# Designing a nanobody against a PIN family toxin

The target is a PIN family toxin component of a toxin-antitoxin system from Bacteroidales, possibly a single domain of that protein.

Target sequence: MRVYLDTNILAFLVGQDKGESISRDVMELLQDYEVVLLSSAVCFQELVHLVQIGKLRRPDCRDVGKAAAEALQVLEDYGIKMMPVSEKHIRRLVELPLYEDHRDPNDRLIIAQAICDRIPLVSSDQKFVRYGRYGLELIFNRR

Starting nanobody, numbered sequentially along the chain: QVQLQESGGGLVQAGGSLRLSCAASGNTYKLFGLGWYRQAPGKEREFVAAIHTGGLTDYADSVKGRFTISRDNAKNTVYLQMNSLKPEDTAVYYCASLTGDYWGQGTQVTVSS

Backbone model:
């Protein structure tokens, strides 16, 4: 079984976002050796950005440049595969509606990628539920 | 793998109610969200309702306020309570995973005027 992880789940795994709470069901999923953990390259880009601007801090890391590389290494050690965005994902994005209260281009692309690849997405964002009719299977992390 | 089986369809008068059931069996640990879809003769299959992991729900505008999706996790069963039925609700109703990987065989709902 394969699952996509959104940026907030990646942030929890690198150890700095104590404000994010992972439900027991989602923690069991993350720890299940039969589950293949994936994330969009878009989510990795967002994670690196959060580390570089100081919004996501790594314990015991004093060098901002090294902090981002260490965060990526932590995710690699978890076995999380970075999934590239390709033309088919962009073409699927065209078919998604643009909601007035969900206009974030990165979220919409992450969702389009999960739909196109037919892989469930783990997220805490309740607004993603309405993409279910377009083929998104949301594994909702209830805090 | 996962098997989905619908039940509860039938013939009902307009204004009436039905409850559809979708029982999931097999490796249901891999099944995080279920939806109901319907297809009327000569029309494309359309979304009706979804229930995601954690209990979040979504509905097509045409059924919102009349239909309610729910889940009994102990029975691995998802329900569609259909109230205030209209002739235009007549269709074969399918239970499916939201990714579209698993489909039931469908149950006929016929609403007579």
């Amino acid at each position: 079984m394969r699952v996509y992880l959104d940026t907030n789940i990646l942030a929890f795994l690198v150890g700095q976002d104590k404000g994010e709470s992972i439900s027991r069901d989602v923690m069991e999923l993350l720890q299940d050796y039969e589950v293949v953990l994936l994330s969009s390259a878009v989510c990795f880009q967002e994670l690196v950005h959060l580390v570089q601007i100081g919004k996501l801090r790594r314990p015991d890391c004093r060098d901002v440049g090294k902090a981002a590389a260490e965060a990526l290494q932590v995710l690699e050690d978890y076995g999380i595969k970075m999934m590239p965005v390709s033309e088919k994902h962009i073409r699927r994005l065209v078919e998604l509606p643009l909601y007035e209260d969900h206009r974030d281009p990165n979220d919409r692309l992450i969702i389009a990628q999960a739909i196109c690849d037919r892989i469930p997405l783990v997220s805490s964002d309740q607004k993603f539920v309405r993409y279910g009719r377009y083929g998104l299977e949301l594994i909702f992390n209830r805090r | 793998q996962v098997q989905l089986q619908e039940s509860g369809g039938g013939l009902v008068q307009a204004g009436g109610s039905l409850r559809l059931s979708c029982a999931a069996s097999g490796n249901t640990y891999k099944l995080f969200g279920l939806g109901w879809y319907r297809q009327a003769p000569g029309k494309e299959r359309e979304f009706v309702a979804a229930i995601h992991t954690g209990g979040l729900t979504d509905y097509a505008d045409s059924v919102k306020g009349r239909f309610t999706i729910s889940r009994d996790n102990a029975k691995n069963t998802v329900y569609l309570q259909m109230n205030s039925l209209k002739p235009e609700d007549t269709a074969v109703y399918y239970c499916a995973s939201l990714t579209g990987d698993y489909w039931g065989q469908g149950t006929q709902v016929t609403v007579s005027s």

Every structure and every effect on binding described here is a computational prediction, not a measurement.

## CDR2 and CDR3

If L56W is applied to the binder, predicted binding falls steeply. Leu56, in CDR2, rests against the target's Gln126, Val129 and Phe140, whereas the tryptophan mutant cannot be placed on the target with confidence. The indole ring is probably too bulky for the space that leucine fills. The starting nanobody remains the best design so far.

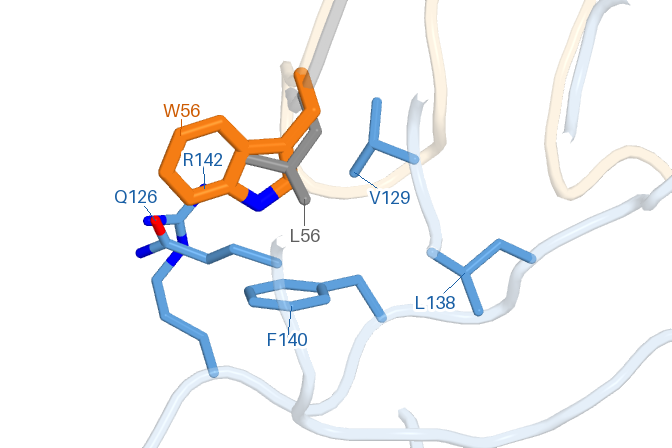
L56W beside the target's Gln126, Val129 and Phe140, with the old side chain in gray, the new one in orange and target residues in blue. These views use one predicted model apiece and draw its polar contacts as dashes; only those that persist from model to model count as bonds in the text.

Next comes G100Q, and the predicted verdict is neutral. The backbone of Gly100, in CDR3, forms a hydrogen bond with the target's Arg118. Glutamine only grazes that arginine, Arg133 and Gly135, and the binder's Thr99 loses its own backbone bond to Arg118. These losses carry no evident cost here, but the mutation offers no advantage and is not kept.

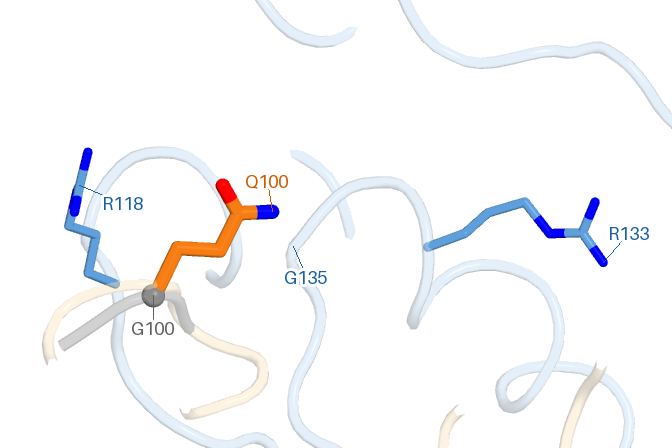
G100Q with the target's Arg118, Arg133 and Gly135.

Modeling suggests that, upon H52N, the binder gains affinity. His52, in CDR2, lies against the target's Val129 and Leu138 and hydrogen bonds to their backbone. The smaller asparagine makes only light contact with these two and with Phe140, and the binder's Gly33 loses a backbone bond to the target's Glu137. The contacts do not explain the gain. This mutant becomes the best design so far.

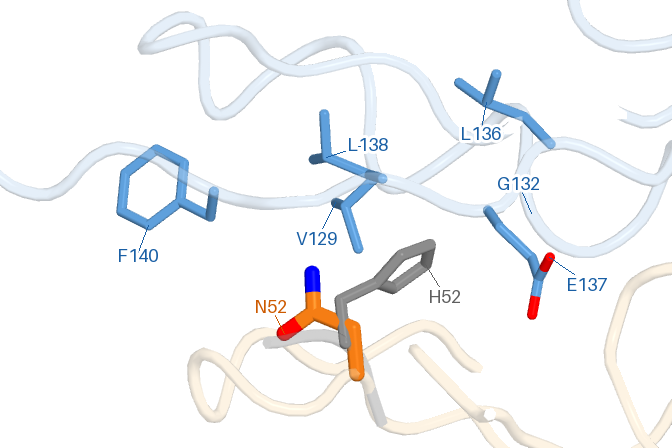
H52N with the target's Val129, Leu138, Phe140 and nearby residues.

The binder bearing L56A is predicted to engage the target far less tightly than the best design so far. The model finds no reliable arrangement for the complex, and a lone methyl group presumably cannot replace leucine's contacts with the target's Gln126, Val129 and Phe140. Since both a larger and a smaller side chain fare badly, close fit seems to matter here. Leu56 stays.

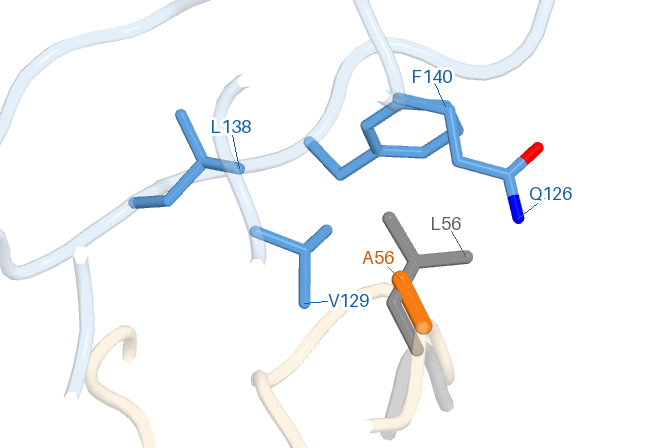
L56A with the target's Gln126, Val129, Leu138 and Phe140.

## CDR1 and the turn of CDR2

Introducing L31I into the binder increases its predicted affinity. Both leucine and isoleucine at this CDR1 position merely brush the target's Glu137, so the differences lie elsewhere. The binder's Gly33 recovers its backbone bond to Glu137, while its Lys30 settles against the target's Met1 and its Thr99 against Arg118. Isoleucine branches closer to the backbone, which may hold the loop in a more suitable shape. L31I joins H52N in the best design so far.

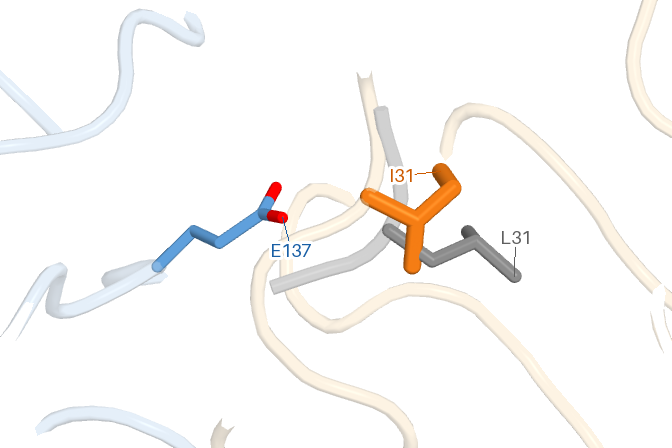
L31I with the target's Glu137.

If G33D is applied, the binder is expected to bind much more weakly. The backbone bond from Gly33 in CDR1 to the target's Glu137 disappears, and aspartate only skims Leu136, Glu137 and Leu138 of the target. The binder's Lys30 and Phe32 both leave the target's Met1, and Phe32 also leaves Pro120. New contacts from the binder's Asp58 to Arg130 and from its Leu98 to Gly132 do not compensate. Crowding, or a negative charge placed beside Glu137, may displace the loop, and glycine is retained.

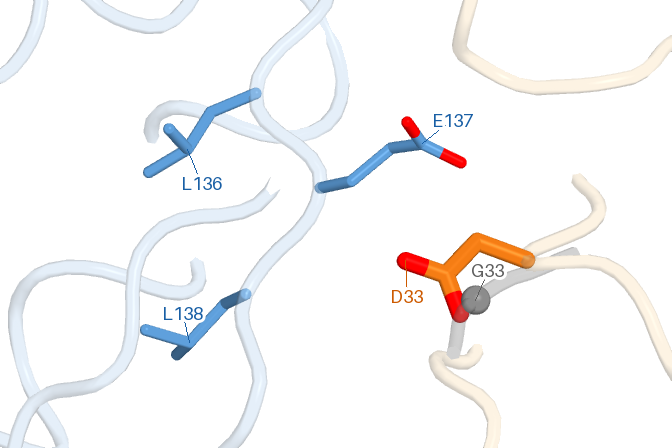
G33D with the target's Leu136, Glu137 and Leu138.

For G54A, the predicted verdict is a gain. Gly54, in CDR2, has a backbone bond to the target's Arg142 in the starting design but no stable target contact in the best design so far. Alanine restores that bond and also leans against the target's Phe140. The methyl group probably supplies a small nonpolar contact while limiting backbone flexibility. The mutation is carried forward with H52N and L31I.

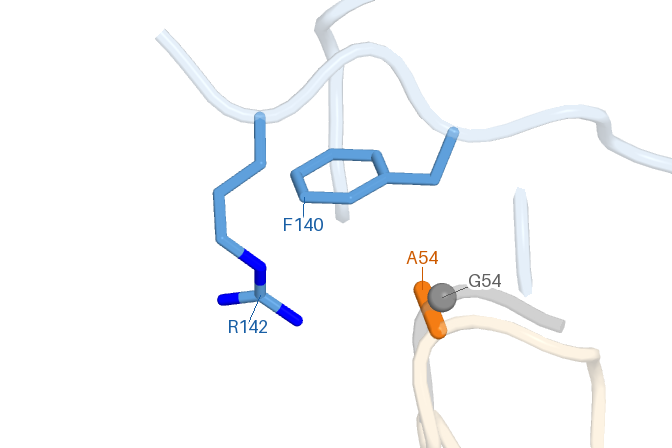
G54A with the target's Phe140 and Arg142.

Modeling indicates that, upon F32M, the binder loses much of its affinity. Phe32, in CDR1, touches the target's Met1, Pro120, Glu137 and Ile139. Methionine preserves the backbone bond to Glu137 and most of these contacts, but it no longer reaches Ile139. The binder's Lys30 also parts from Met1, and its Leu98 from Glu137. A broad, rigid ring appears to fill this largely nonpolar patch better than a flexible chain, so Phe32 stays.

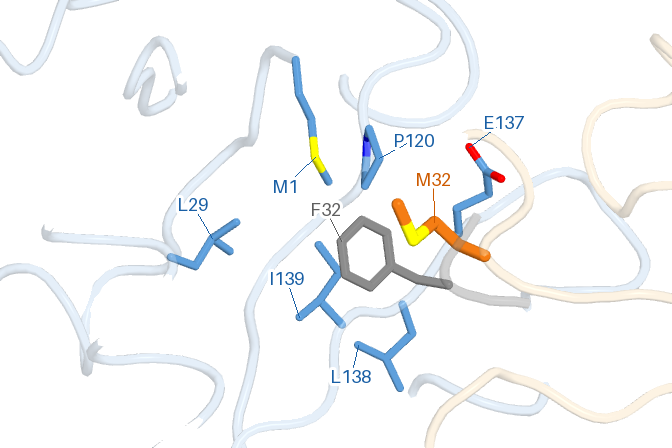
F32M with the target's Met1, Pro120, Glu137, Ile139 and nearby residues.

## Around the target's Arg133 and Met1

The binder bearing Y59D is predicted to engage the target about as tightly as the best design so far. Tyrosine and aspartate at this CDR2 position make the same backbone hydrogen bond to the target's Arg133. Such a bond can survive a very different side chain, and the added negative charge forms no salt bridge. The mutation is not adopted.

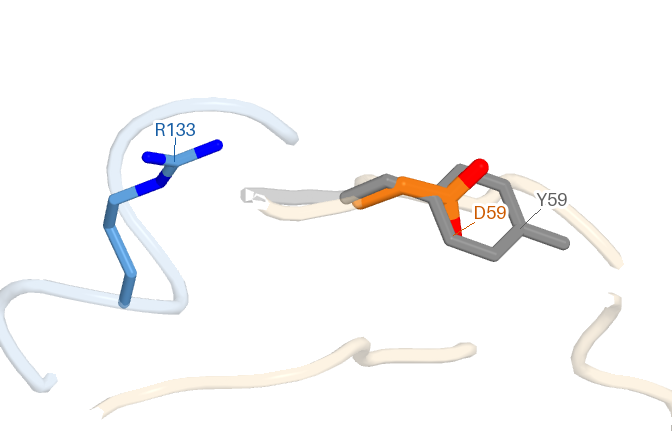
Y59D with the target's Arg133.

Introducing D58T sharply decreases the binder's predicted affinity. Asp58, in CDR2, forms a salt bridge with Arg133 on a helix of the target, and with threonine the model has no dependable placement for the binder. Threonine differs in both charge and shape, so this mutant alone cannot show which matters more. Aspartate is kept.

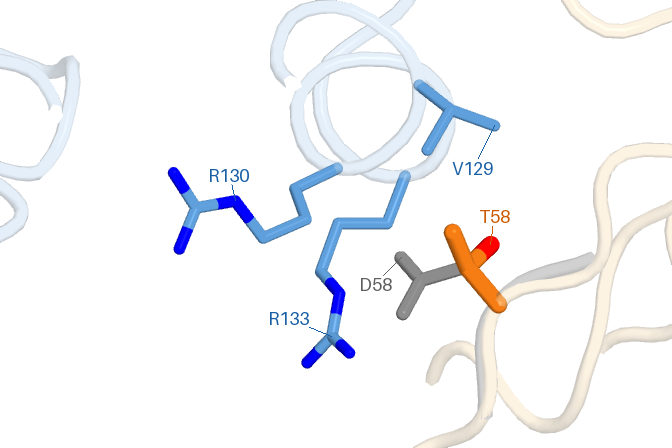
D58T, laid onto the earlier design's pose, with the target's Val129, Arg130 and Arg133.

If Y29E is applied, predicted binding stays essentially flat. Tyr29, in CDR1, has only glancing contact with the target's Met1, and so does glutamate. The position seems too peripheral for the exchange of an aromatic ring for a charge to matter. The best design so far keeps its tyrosine.

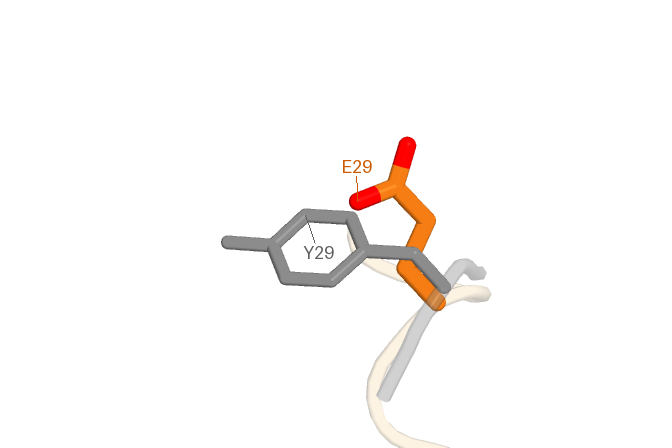
Y29E, with no target residue close enough to be drawn.

For D58N, the predicted verdict is a large loss. Asparagine has nearly the size and shape of aspartate, but it is neutral and cannot form the salt bridge with the target's Arg133. As with threonine, the modeled complex becomes uncertain. Together, the two mutants point to negative charge as the important feature of the binder's Asp58, which stays.

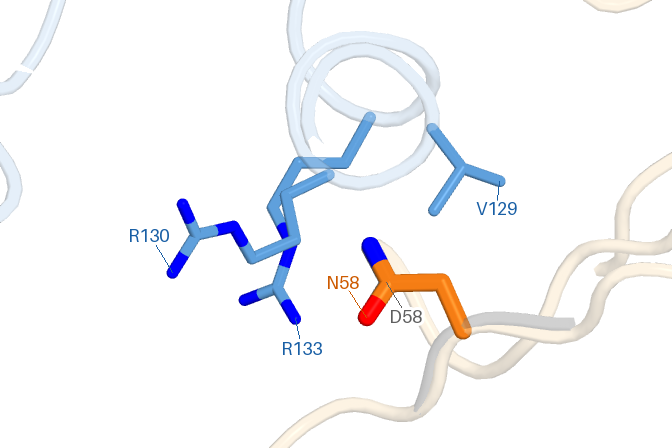
D58N, laid onto the earlier design's pose, with the target's Val129, Arg130 and Arg133.

## Along the target's Glu137, Arg118 and Val129

Modeling suggests that, upon I31V, the binder retains its affinity. Valine, like isoleucine, makes only faint contact with the target's Glu137. Both branch at the beta carbon, whereas the original leucine does not, which fits the idea that this position acts through the shape of CDR1. With nothing gained, Ile31 remains.

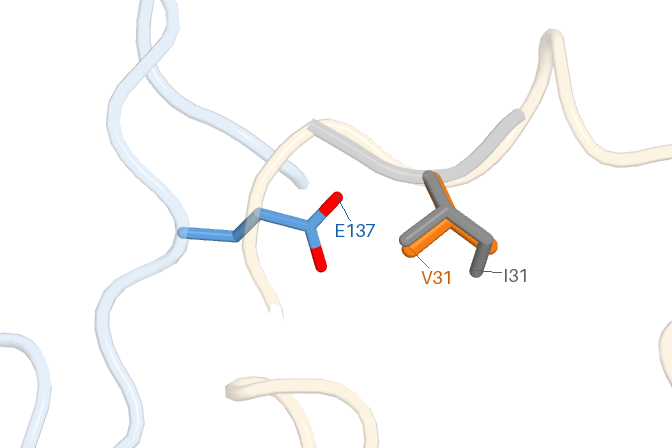
I31V with the target's Glu137.

The binder bearing G100Q, now alongside H52N, L31I and G54A, is predicted to engage the target less tightly than the best design so far. Glutamine again gives up glycine's backbone bond to the target's Arg118 for marginal contact with Arg118, Arg133 and Gly135. The contacts do not show why this is costly now when it is neutral in the starting design. A mutation's effect can depend on the rest of the sequence, and Gly100 is retained.

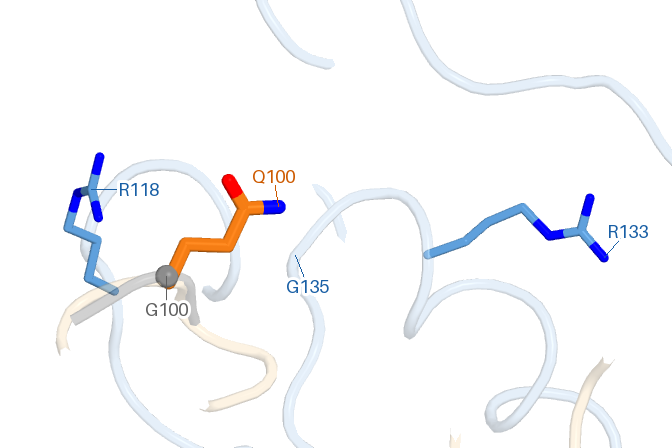
G100Q with the target's Arg118, Arg133 and Gly135.

Introducing D101Q leaves the binder's predicted affinity about the same. Asp101, in CDR3, forms a salt bridge with the target's Arg118, which glutamine hardly reaches, and the binder's Thr99 loses its backbone bond to that arginine. The contrast with Asp58 shows that salt bridges differ in their predicted worth. Arg118 lies in a loop and may be a looser partner than the helical Arg133. The mutation is not kept.

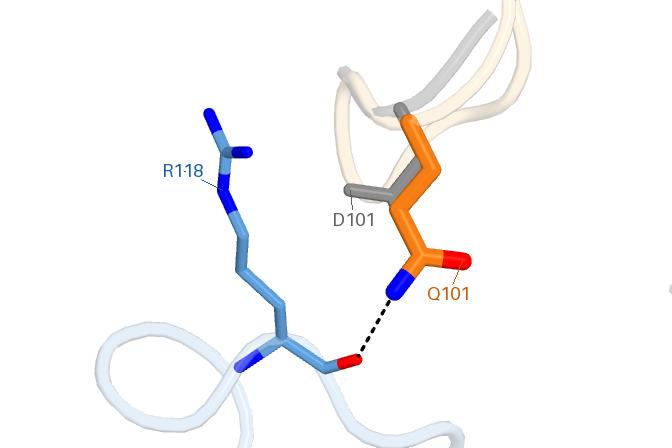
D101Q with the target's Arg118.

If Y59N is applied, binding is expected to hold level. Asparagine keeps the backbone bond to the target's Arg133, just as aspartate does. Aromatic, acidic and neutral polar side chains therefore all serve at this CDR2 position, presumably because the main chain makes the contact. Tyr59 stays.

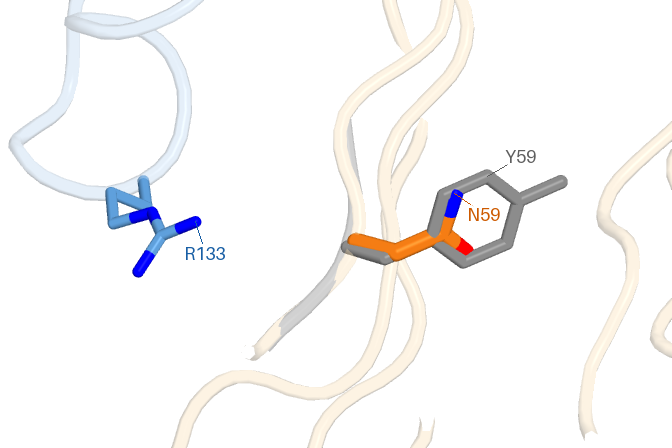
Y59N with the target's Arg133.

For L56R, the predicted verdict is a heavy loss, and the binder's position on the target is again uncertain. Arginine brings a long, charged side chain to the site where leucine meets the target's Gln126, Val129 and Phe140. It probably suits this mostly nonpolar surface poorly, and the target's nearby Arg130 may repel it. The mutation is discarded.

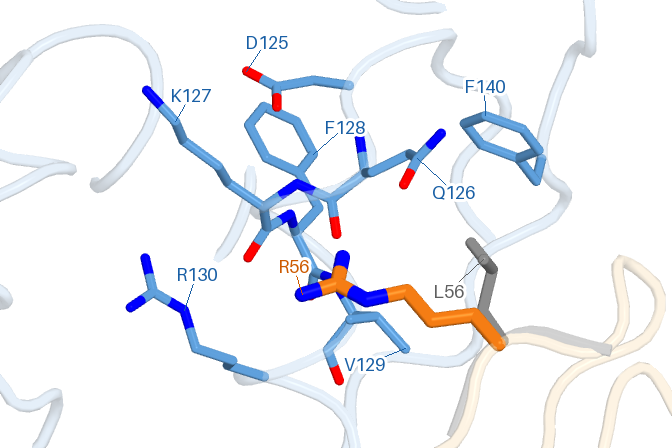
L56R, laid onto the earlier design's pose, with the target's Gln126, Val129, Arg130, Phe140 and nearby residues.

## What the target wants from a binder

The best design overall carries L31I, H52N and G54A. It is predicted to bind far better than the starting nanobody, and its interface is modeled with confidence.

Final sequence: QVQLQESGGGLVQAGGSLRLSCAASGNTYKIFGLGWYRQAPGKEREFVAAINTAGLTDYADSVKGRFTISRDNAKNTVYLQMNSLKPEDTAVYYCASLTGDYWGQGTQVTVSS

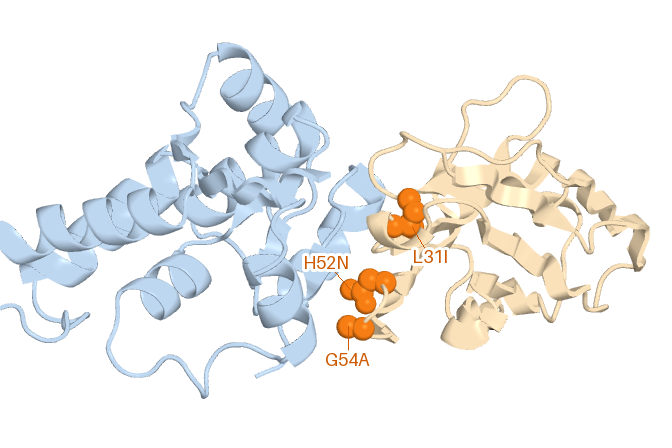
The final complex, with the target in pale blue, the binder in pale orange and the side chains changed by L31I, H52N and G54A as orange spheres.

The predictions favor a binder built around Phe32, Gly33, Leu56 and Asp58. Position 32 calls for an aromatic ring spanning the target's Met1, Pro120 and Ile139, and position 33 for a glycine whose backbone can bond to Glu137. Position 56 suits a medium-sized nonpolar side chain against the target's Val129 and Phe140, and position 58 a negative charge facing Arg133.

Around these anchors, the predictions favor a beta-branched residue at binder position 31, asparagine over histidine at 52, alanine at 54 beside the target's Phe140, and glycine at 100. Positions 29, 59 and 101 tolerate the mutations tried. The binder's Lys30, Phe47, Leu98 and Thr99 also contact the target, but their preferences are untested.

The changes to avoid, by these predictions, are replacing the ring at binder position 32 with a flexible chain, putting an acid at 33, placing a much larger, much smaller or positively charged side chain at 56, and removing the charge at 58.